User: My target is a VRR-NUC domain-containing protein from Streptosporangiaceae. Where does my minibinder sit on it?

Target: MANLLEVMTARLASMDEQARKKLIRTMKEADLRDLHIKPRAKALGWLLYWTWNSRNSPAGFPDIILLHPITGAHVVRELKMYGKKPRPDQQAWLDAYALAGVDAGVWTPEHLFNGEIDRIMTEGARRQPHGG

Starting binder: SSRKKMRRLAKKITKILIKMGDDPKAFLKALRKMSKLEKLIERDGDPEYAVVLQSALEMGFVPVDNPEENEKRGEKIFKLIDKVN

Computed backbone of the complex, before any changes:
């Protein structure tokens, strides 16, 4: 039985390089968040906060906070679409999170295609057995 | 009623799926509308539209490079939509 995440994953895997480049150039931030990050967070058991309205948020606060309630994994991400970089205020938040020891950085559509988003979210959700 | 909105979304999704081929922009438009339809189905607990959405997902999951086959697959979904309403 197919679901939305499976459909997206299957079609992404079947795309040639030109189709991938076209998709990377046309993706909106909401596409990456709503079509991939949110459903994957739900599937892997992450708590997810996303900035609802950037106009009313503190300047530069990151787009995505992921916190895993079982493993304690803590991932913070600014979402950037094709050709964009964090603004100085956005970068300042990411740097402060990184100084605090949090996995802070940028996610782009390219990170969807190269598997980085999936790798980080899967590894953070992975239960590590301890002796006992 | 959420059924009017679900009907519009389901028809738009089906039209895109029939014609999209390997166009990534069209695929993305279909996914956005599927996500909206999924939310309405979950909110209302509508099992008949869940079947409609599942049929559209399966069409999107197994793309076929054959316009006549895509029209047949799409027509099955249109019939499901009409039957539900």
């Amino acid at each position: 039985m197919a679901n939305l995440l499976e459909v997206m994953t299957a079609r992404l895997a079947s795309m040639d390089e030109q189709a991938r480049k076209k998709l990377i150039r046309t993706m909106k931030e909401a596409d990456l968040r709503d079509l991939h990050i949110k459903p994957r967070a739900k599937a892997l058991g992450w708590l997810l906060y996303w900035t609802w309205n950037s106009r009313n948020s503190p300047a530069g606060f990151p787009d995505i906070i992921l916190l895993h309630p079982i493993t304690g994994a803590h991932v913070v991400r600014e979402l950037k679409m094709y050709g964009k970089k964090p603004r100085p205020d956005q970068q300042a938040w990411l740097d402060a999170y990184a100084l605090a020891g949090v996995d802070a950085g940028v996610w782009t559509p390219e990170h969807l295609f190269n598997g980085e988003i999936d790798r980080i979210m899967t590894e953070g959700a992975r239960r590590q057995p301890h002796g006992g | 009623s959420s059924r009017k909105k679900m009907r519009r979304l389901a028809k738009k999704i089906t039209k895109i799926l029939i014609k999209m081929g390997d166009d990534p922009k069209a695929f993305l438009k279909a996914l956005r509308k599927m996500s909206k339809l999924e939310k309405l189905i979950e909110r209302d607990g509508d099992p008949e539209y869940a079947v409609v959405l599942q049929s559209a997902l399966e069409m999107g999951f197994v793309p076929v490079d054959n316009p006549e086959e895509n029209e047949k697959r799409g027509e099955k979904i249109f019939k499901l939509i009409d039957k539900v309403n």

Model: It covers the target's N-terminal tail and neighboring helices, where target L4, V7, M8, L23 and L35 form a hydrophobic patch bordered by charges. The binder's second and third helices supply most contacts. All structures and binding changes here are computed predictions, not observations.

User: Compare each mutant with the current lead, initially the starting binder. Is P24L with L28F beneficial, detrimental or neutral?

Model: In the binder's second helix, P24 touches target A19, K22 and L23, while binder L28 meets target L23, M27 and D31. The pair is predicted to be detrimental. The new leucine shifts to target M15, and the phenylalanine to target M8, L23 and L35. Added bulk may reseat the helix, though neither substitution can be blamed alone.

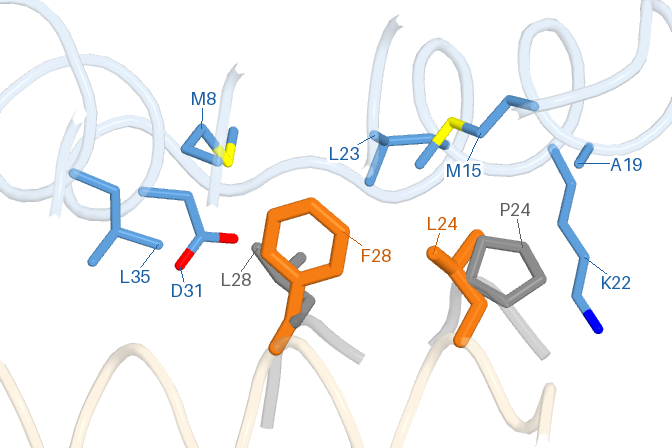
P24L and L28F near target M8, M15, L23 and L35, with old side chains gray, new ones orange and target residues blue. The close-ups each come from a single predicted structure, whose polar contacts are dashed; the discussion ignores those that don't recur across predictions.

User: After P63A, how well does it bind?

Model: This loop proline rests against target R11. The mutant is expected to bind about as well as before. Alanine only grazes that arginine, suggesting the contact contributes little.

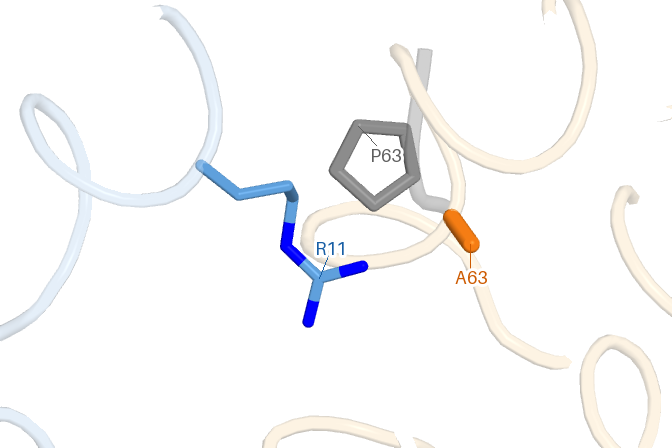
P63A beside target R11.

User: Before I order K25R, does it hurt binding?

Model: This second-helix lysine leans on target T26. The prediction is essentially neutral. Arginine hardly reaches the threonine, so that contact also seems dispensable.

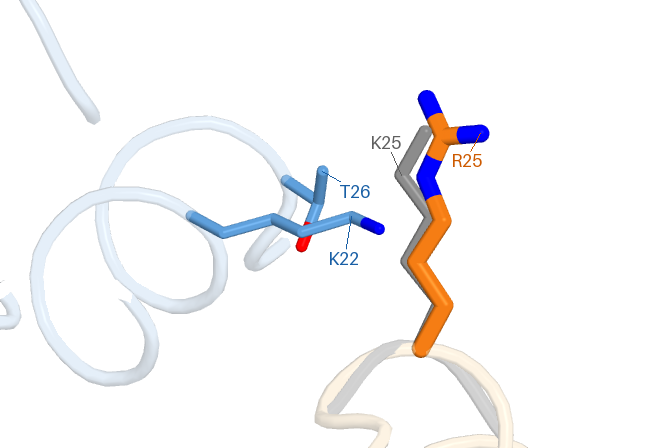
K25R with target K22 and T26.

User: Does D23V make a better or worse binder?

Model: This aspartate precedes the second helix and has no lasting target contact. A worse binder is predicted. Valine makes none either, but binder K25 loses target T26. Aspartates often stabilize the start of a helix, which might explain the cost.

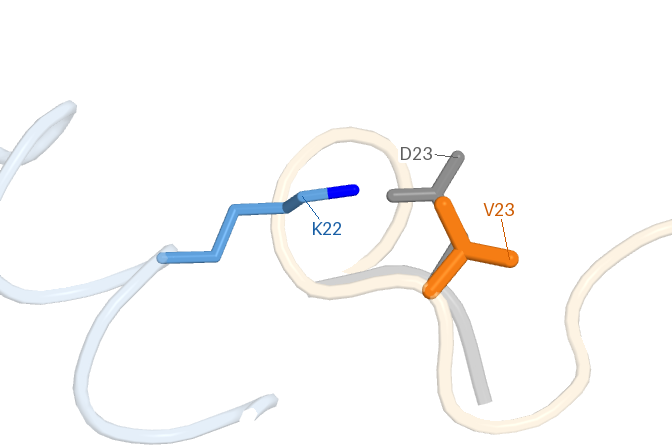
D23V near target K22.

User: Which label fits S35Y with F61D: beneficial, detrimental or neutral?

Model: The second-helix serine only brushes target L4 and L35, while the third-helix phenylalanine covers target A2, E6, V7 and A10. The prediction is beneficial, and this mutant becomes the current lead. Tyrosine lies against target L4, D34 and L35 and hydrogen-bonds to target K38; aspartate retains only target A2 and V7. The ring plausibly fills unused space, but the two contributions are not separated.

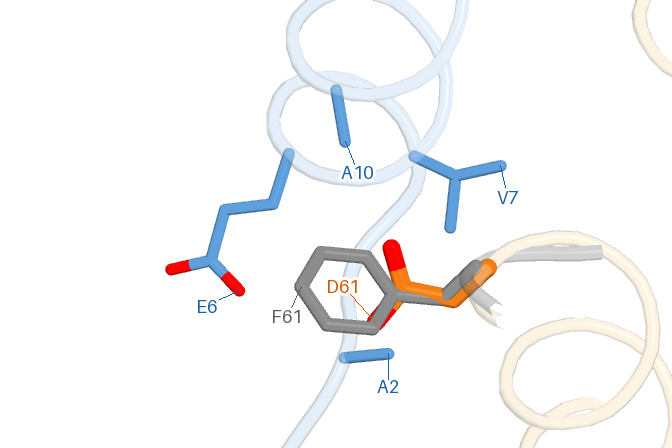
F61D with target A2, E6, V7 and A10.

User: How does binding fare after D22N?

Model: This loop aspartate skims target R11. Predicted binding stays about the same. Asparagine has no persistent contact, and the charge appears unimportant here.

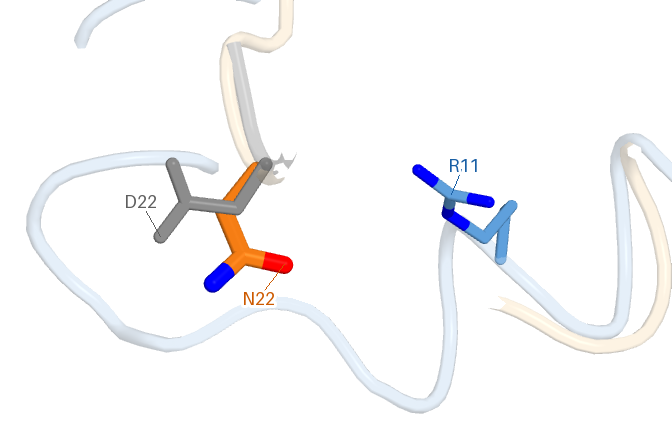
D22N near target R11.

User: Would ordering Y35H cost me binding?

Model: The tyrosine contacts target L4, D34 and L35 and bonds to target K38. The substitution is modelled as essentially neutral, so tyrosine stays. Histidine keeps the packing without the hydrogen bond, suggesting a polar ring can suffice.

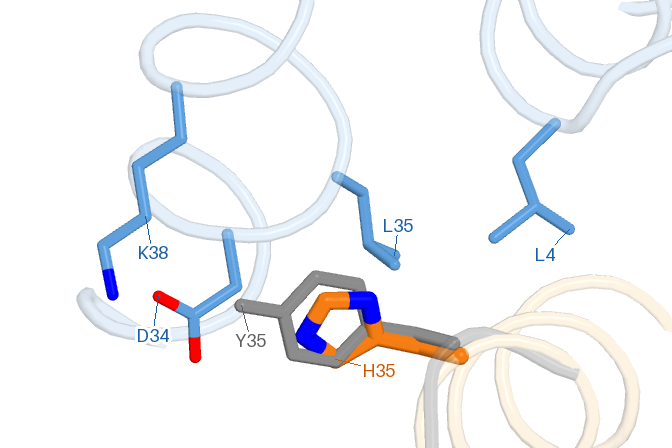
Y35H among target L4, D34, L35 and K38.

User: Is the binder better or worse with P24L alone?

Model: In the current lead, the proline nestles among target M15, A19, K22 and L23. A far worse binder is predicted. Leucine instead meets target R11, L12, M15 and L23, while binder Q54 loses target M1 and its hydrogen bond to the target A2 backbone. Compact, rigid proline probably helps seat the whole interface.

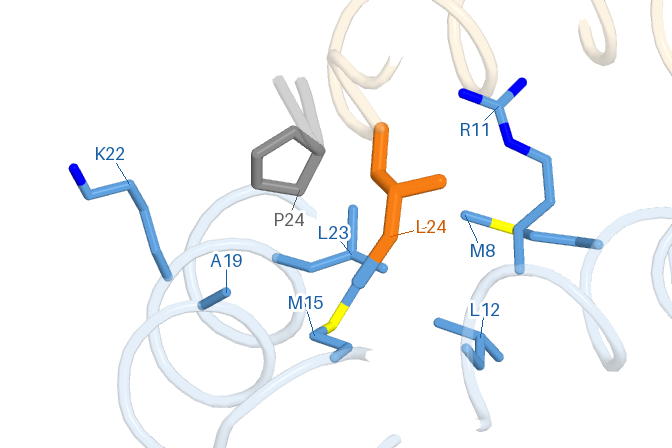
P24L with target R11, L12, M15, A19, K22 and L23.

User: Classify L57F: beneficial, detrimental or neutral?

Model: This third-helix leucine lies across target A2, N3, L4 and V7. The computed effect is beneficial, and L57F joins the current lead. Phenylalanine touches the same residues, perhaps covering them more fully with its broad ring. Binder L31 gains target V7, while binder D61 leaves it and sits near the similarly charged target E6.

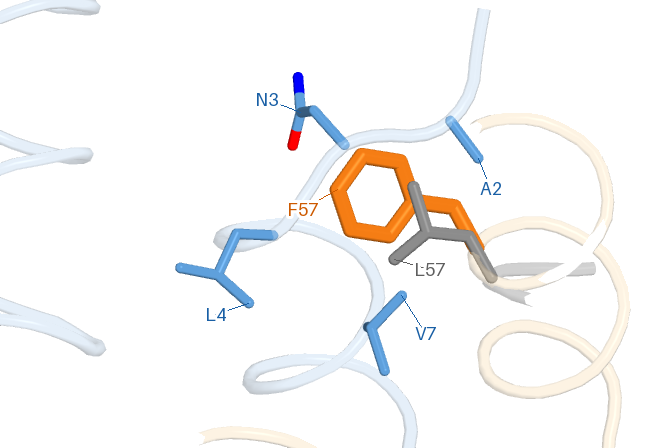
L57F against target A2, N3, L4 and V7.

User: How well does it bind after E58D?

Model: This third-helix glutamate scarcely reaches target A2. Expected binding is much as before, so the lead stands. Aspartate hydrogen-bonds to the target A2 backbone, and binder D61 no longer sits close to target E6. These contacts don't explain the lack of gain.

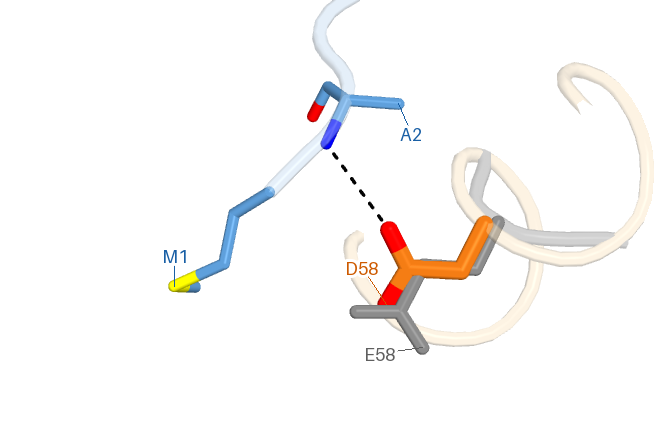
E58D beside target M1 and A2.

User: Does E58R with D61I hurt binding?

Model: The glutamate grazes target A2; the aspartate touches it and lies near target E6. Yes, predicted binding suffers greatly. Arginine forms a salt bridge with target E6 and isoleucine meets target V7, but binder Q54 loses its backbone hydrogen bond and binder F57 loses target N3. A loosened hold on the target's tail may outweigh the bridge.

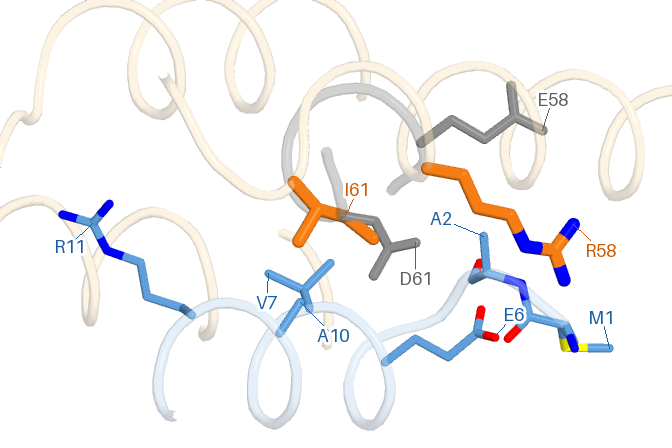
E58R and D61I near target A2, E6 and V7.

User: Would R3K with Y35F give a better or worse binder?

Model: The first-helix arginine has no steady target contact; the tyrosine meets target L4, D34, L35 and K38. A worse binder is expected. Lysine also stays clear, and phenylalanine keeps the packing without the bond to target K38. Histidine tolerates losing that bond, so reduced polarity or R3K itself may be responsible.

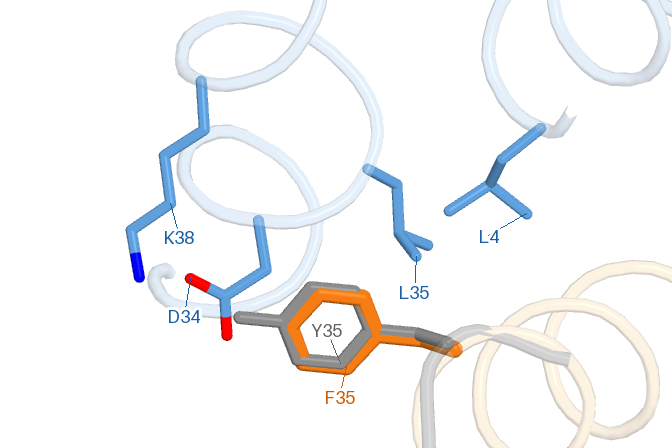
Y35F with target L4, D34, L35 and K38.

User: Is D22I with D61I beneficial, detrimental or neutral?

Model: Binder D22 now has no lasting contact, while binder D61 touches target A2, near target E6. The prediction is strongly detrimental. No reliable bound arrangement emerges, so contacts cannot explain the loss or assign it to either isoleucine.

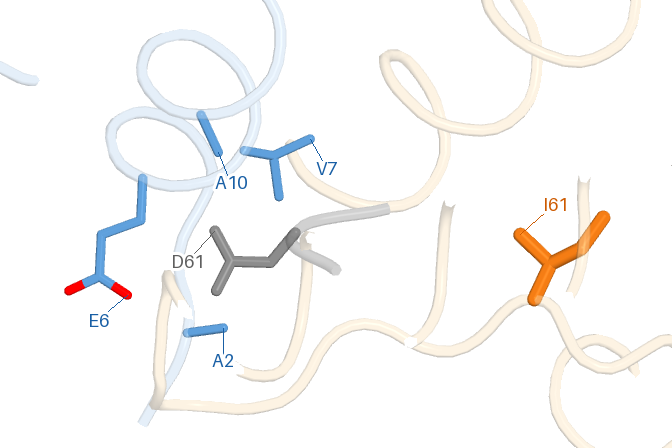
D61I, overlaid on the earlier design's pose, with target A2, E6, V7 and A10.

User: After G60L, how well does it bind?

Model: This third-helix glycine lightly brushes target V7 and R11. The mutant is predicted to bind less well. Leucine reaches target V7 and its backbone hydrogen-bonds to target R11, but binder L31 and P63 lose those respective partners. The added side chain may crowd existing contacts.

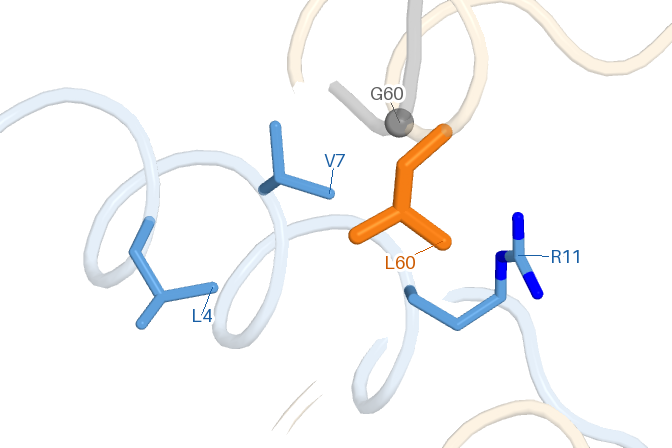
G60L beside target L4, V7 and R11.

User: Before Y35R goes on the order sheet, does it hurt?

Model: The tyrosine spans target L4, D34 and L35, bonding to target K38. Yes, modelled binding suffers. Arginine keeps the packing, adds target P39 and bonds to the target D34 backbone, while binder L28 loses target D31. A flexible, charged chain probably fits less well than a ring.

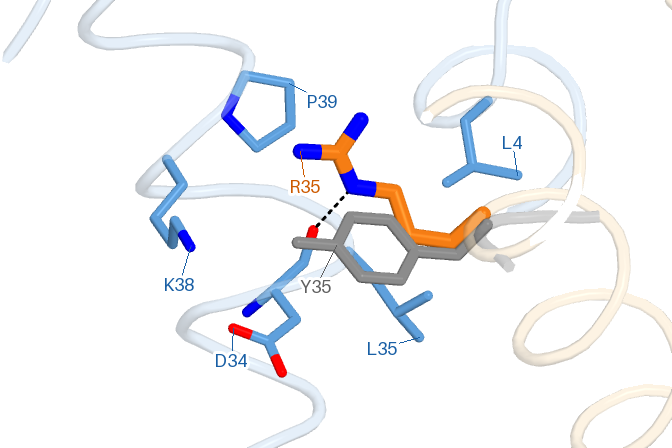
Y35R among target L4, D34, L35, K38 and P39.

User: And is Y35E better or worse?

Model: It replaces the same tyrosine, with the same partners. The prediction is worse. Glutamate retains only target L4 and L35, and binder M34 loses target L4. Losing the ring and placing an acid near target D34 may both contribute.

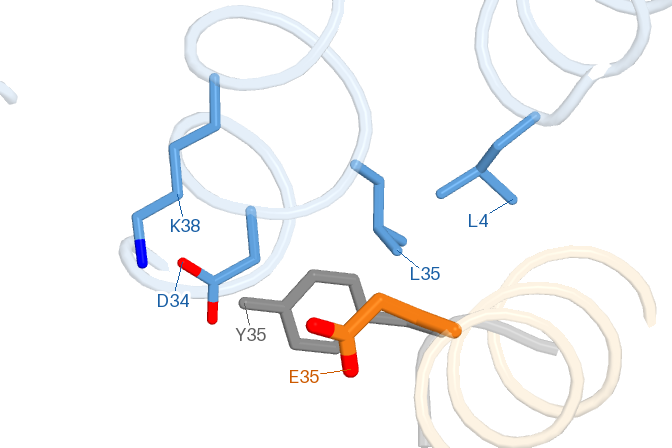
Y35E near target L4, D34, L35 and K38.

User: Choose a label for D61L: beneficial, detrimental or neutral.

Model: The aspartate touches target A2, with its negative charge near target E6. The predicted effect is beneficial, and D61L enters the current lead. Leucine settles against target E6 and V7, probably replacing repulsion with nonpolar packing.

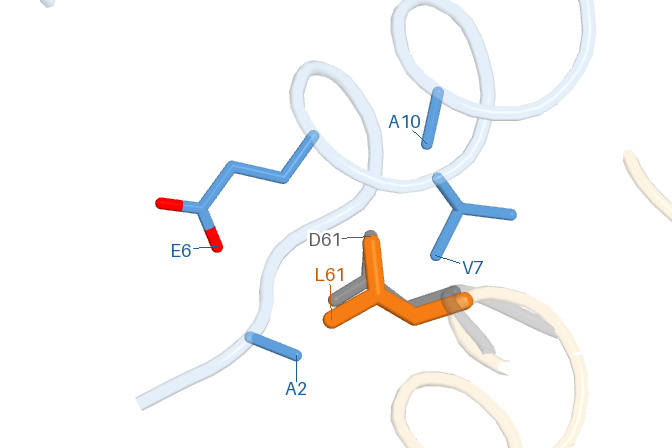
D61L with target A2, E6, V7 and A10.

User: How well does the F57N mutant bind?

Model: The phenylalanine covers target A2, N3, L4 and V7. Computed binding is far weaker. Asparagine bonds to the target A2 backbone and keeps the other contacts except target L4. That bond apparently cannot replace a large hydrophobic surface.

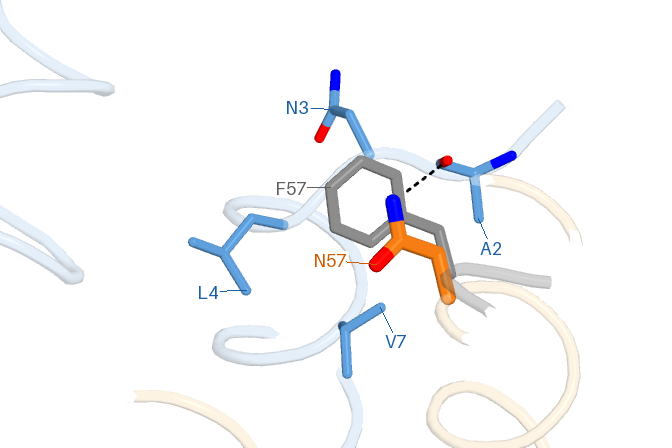
F57N against target A2, N3, L4 and V7.

User: Does L61M hurt binding?

Model: The leucine rests on target E6 and V7. Yes, predicted binding drops sharply. Methionine keeps only target V7, and binder Q54 loses its bond to target A2. Shape seems to matter beyond hydrophobicity alone.

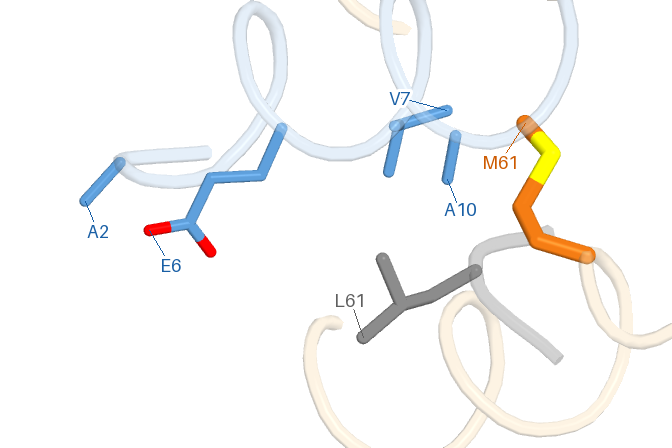
L61M beside target A2, E6, V7 and A10.

User: Which design is best overall?

Model: The one carrying S35Y, L57F and F61L, the last reached through aspartate. It is predicted to bind far better than the start, with a confidently modelled interface.

Final binder: SSRKKMRRLAKKITKILIKMGDDPKAFLKALRKMYKLEKLIERDGDPEYAVVLQSAFEMGLVPVDNPEENEKRGEKIFKLIDKVN

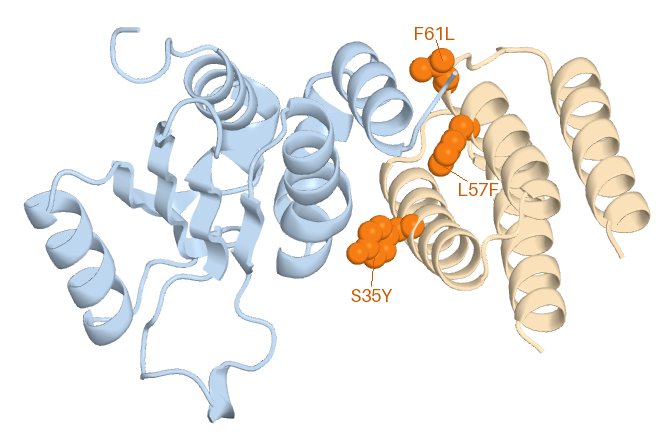
The final complex, with the target pale blue, the binder pale orange and side chains differing from the start as orange spheres.

User: What does this target want from a binder?

Model: The predictions favor proline at binder position 24, a polar ring such as tyrosine or histidine at 35, phenylalanine at 57 over the target's N-terminal stretch, and leucine at 61. Binder F27, L28, L31 and M34 cover the hydrophobic patch, while binder G21, R32 and Q54 make polar links to target R11, D31 and A2, respectively; none of these is varied alone.

The predictions disfavor leucine at binder positions 24 and 60, valine at 23, arginine or glutamate at 35, asparagine at 57 and methionine at 61. Isoleucine at 61 is suspect, though it appears only in pairs. Overall, they favor well-fitted packing over simply adding hydrogen bonds or salt bridges.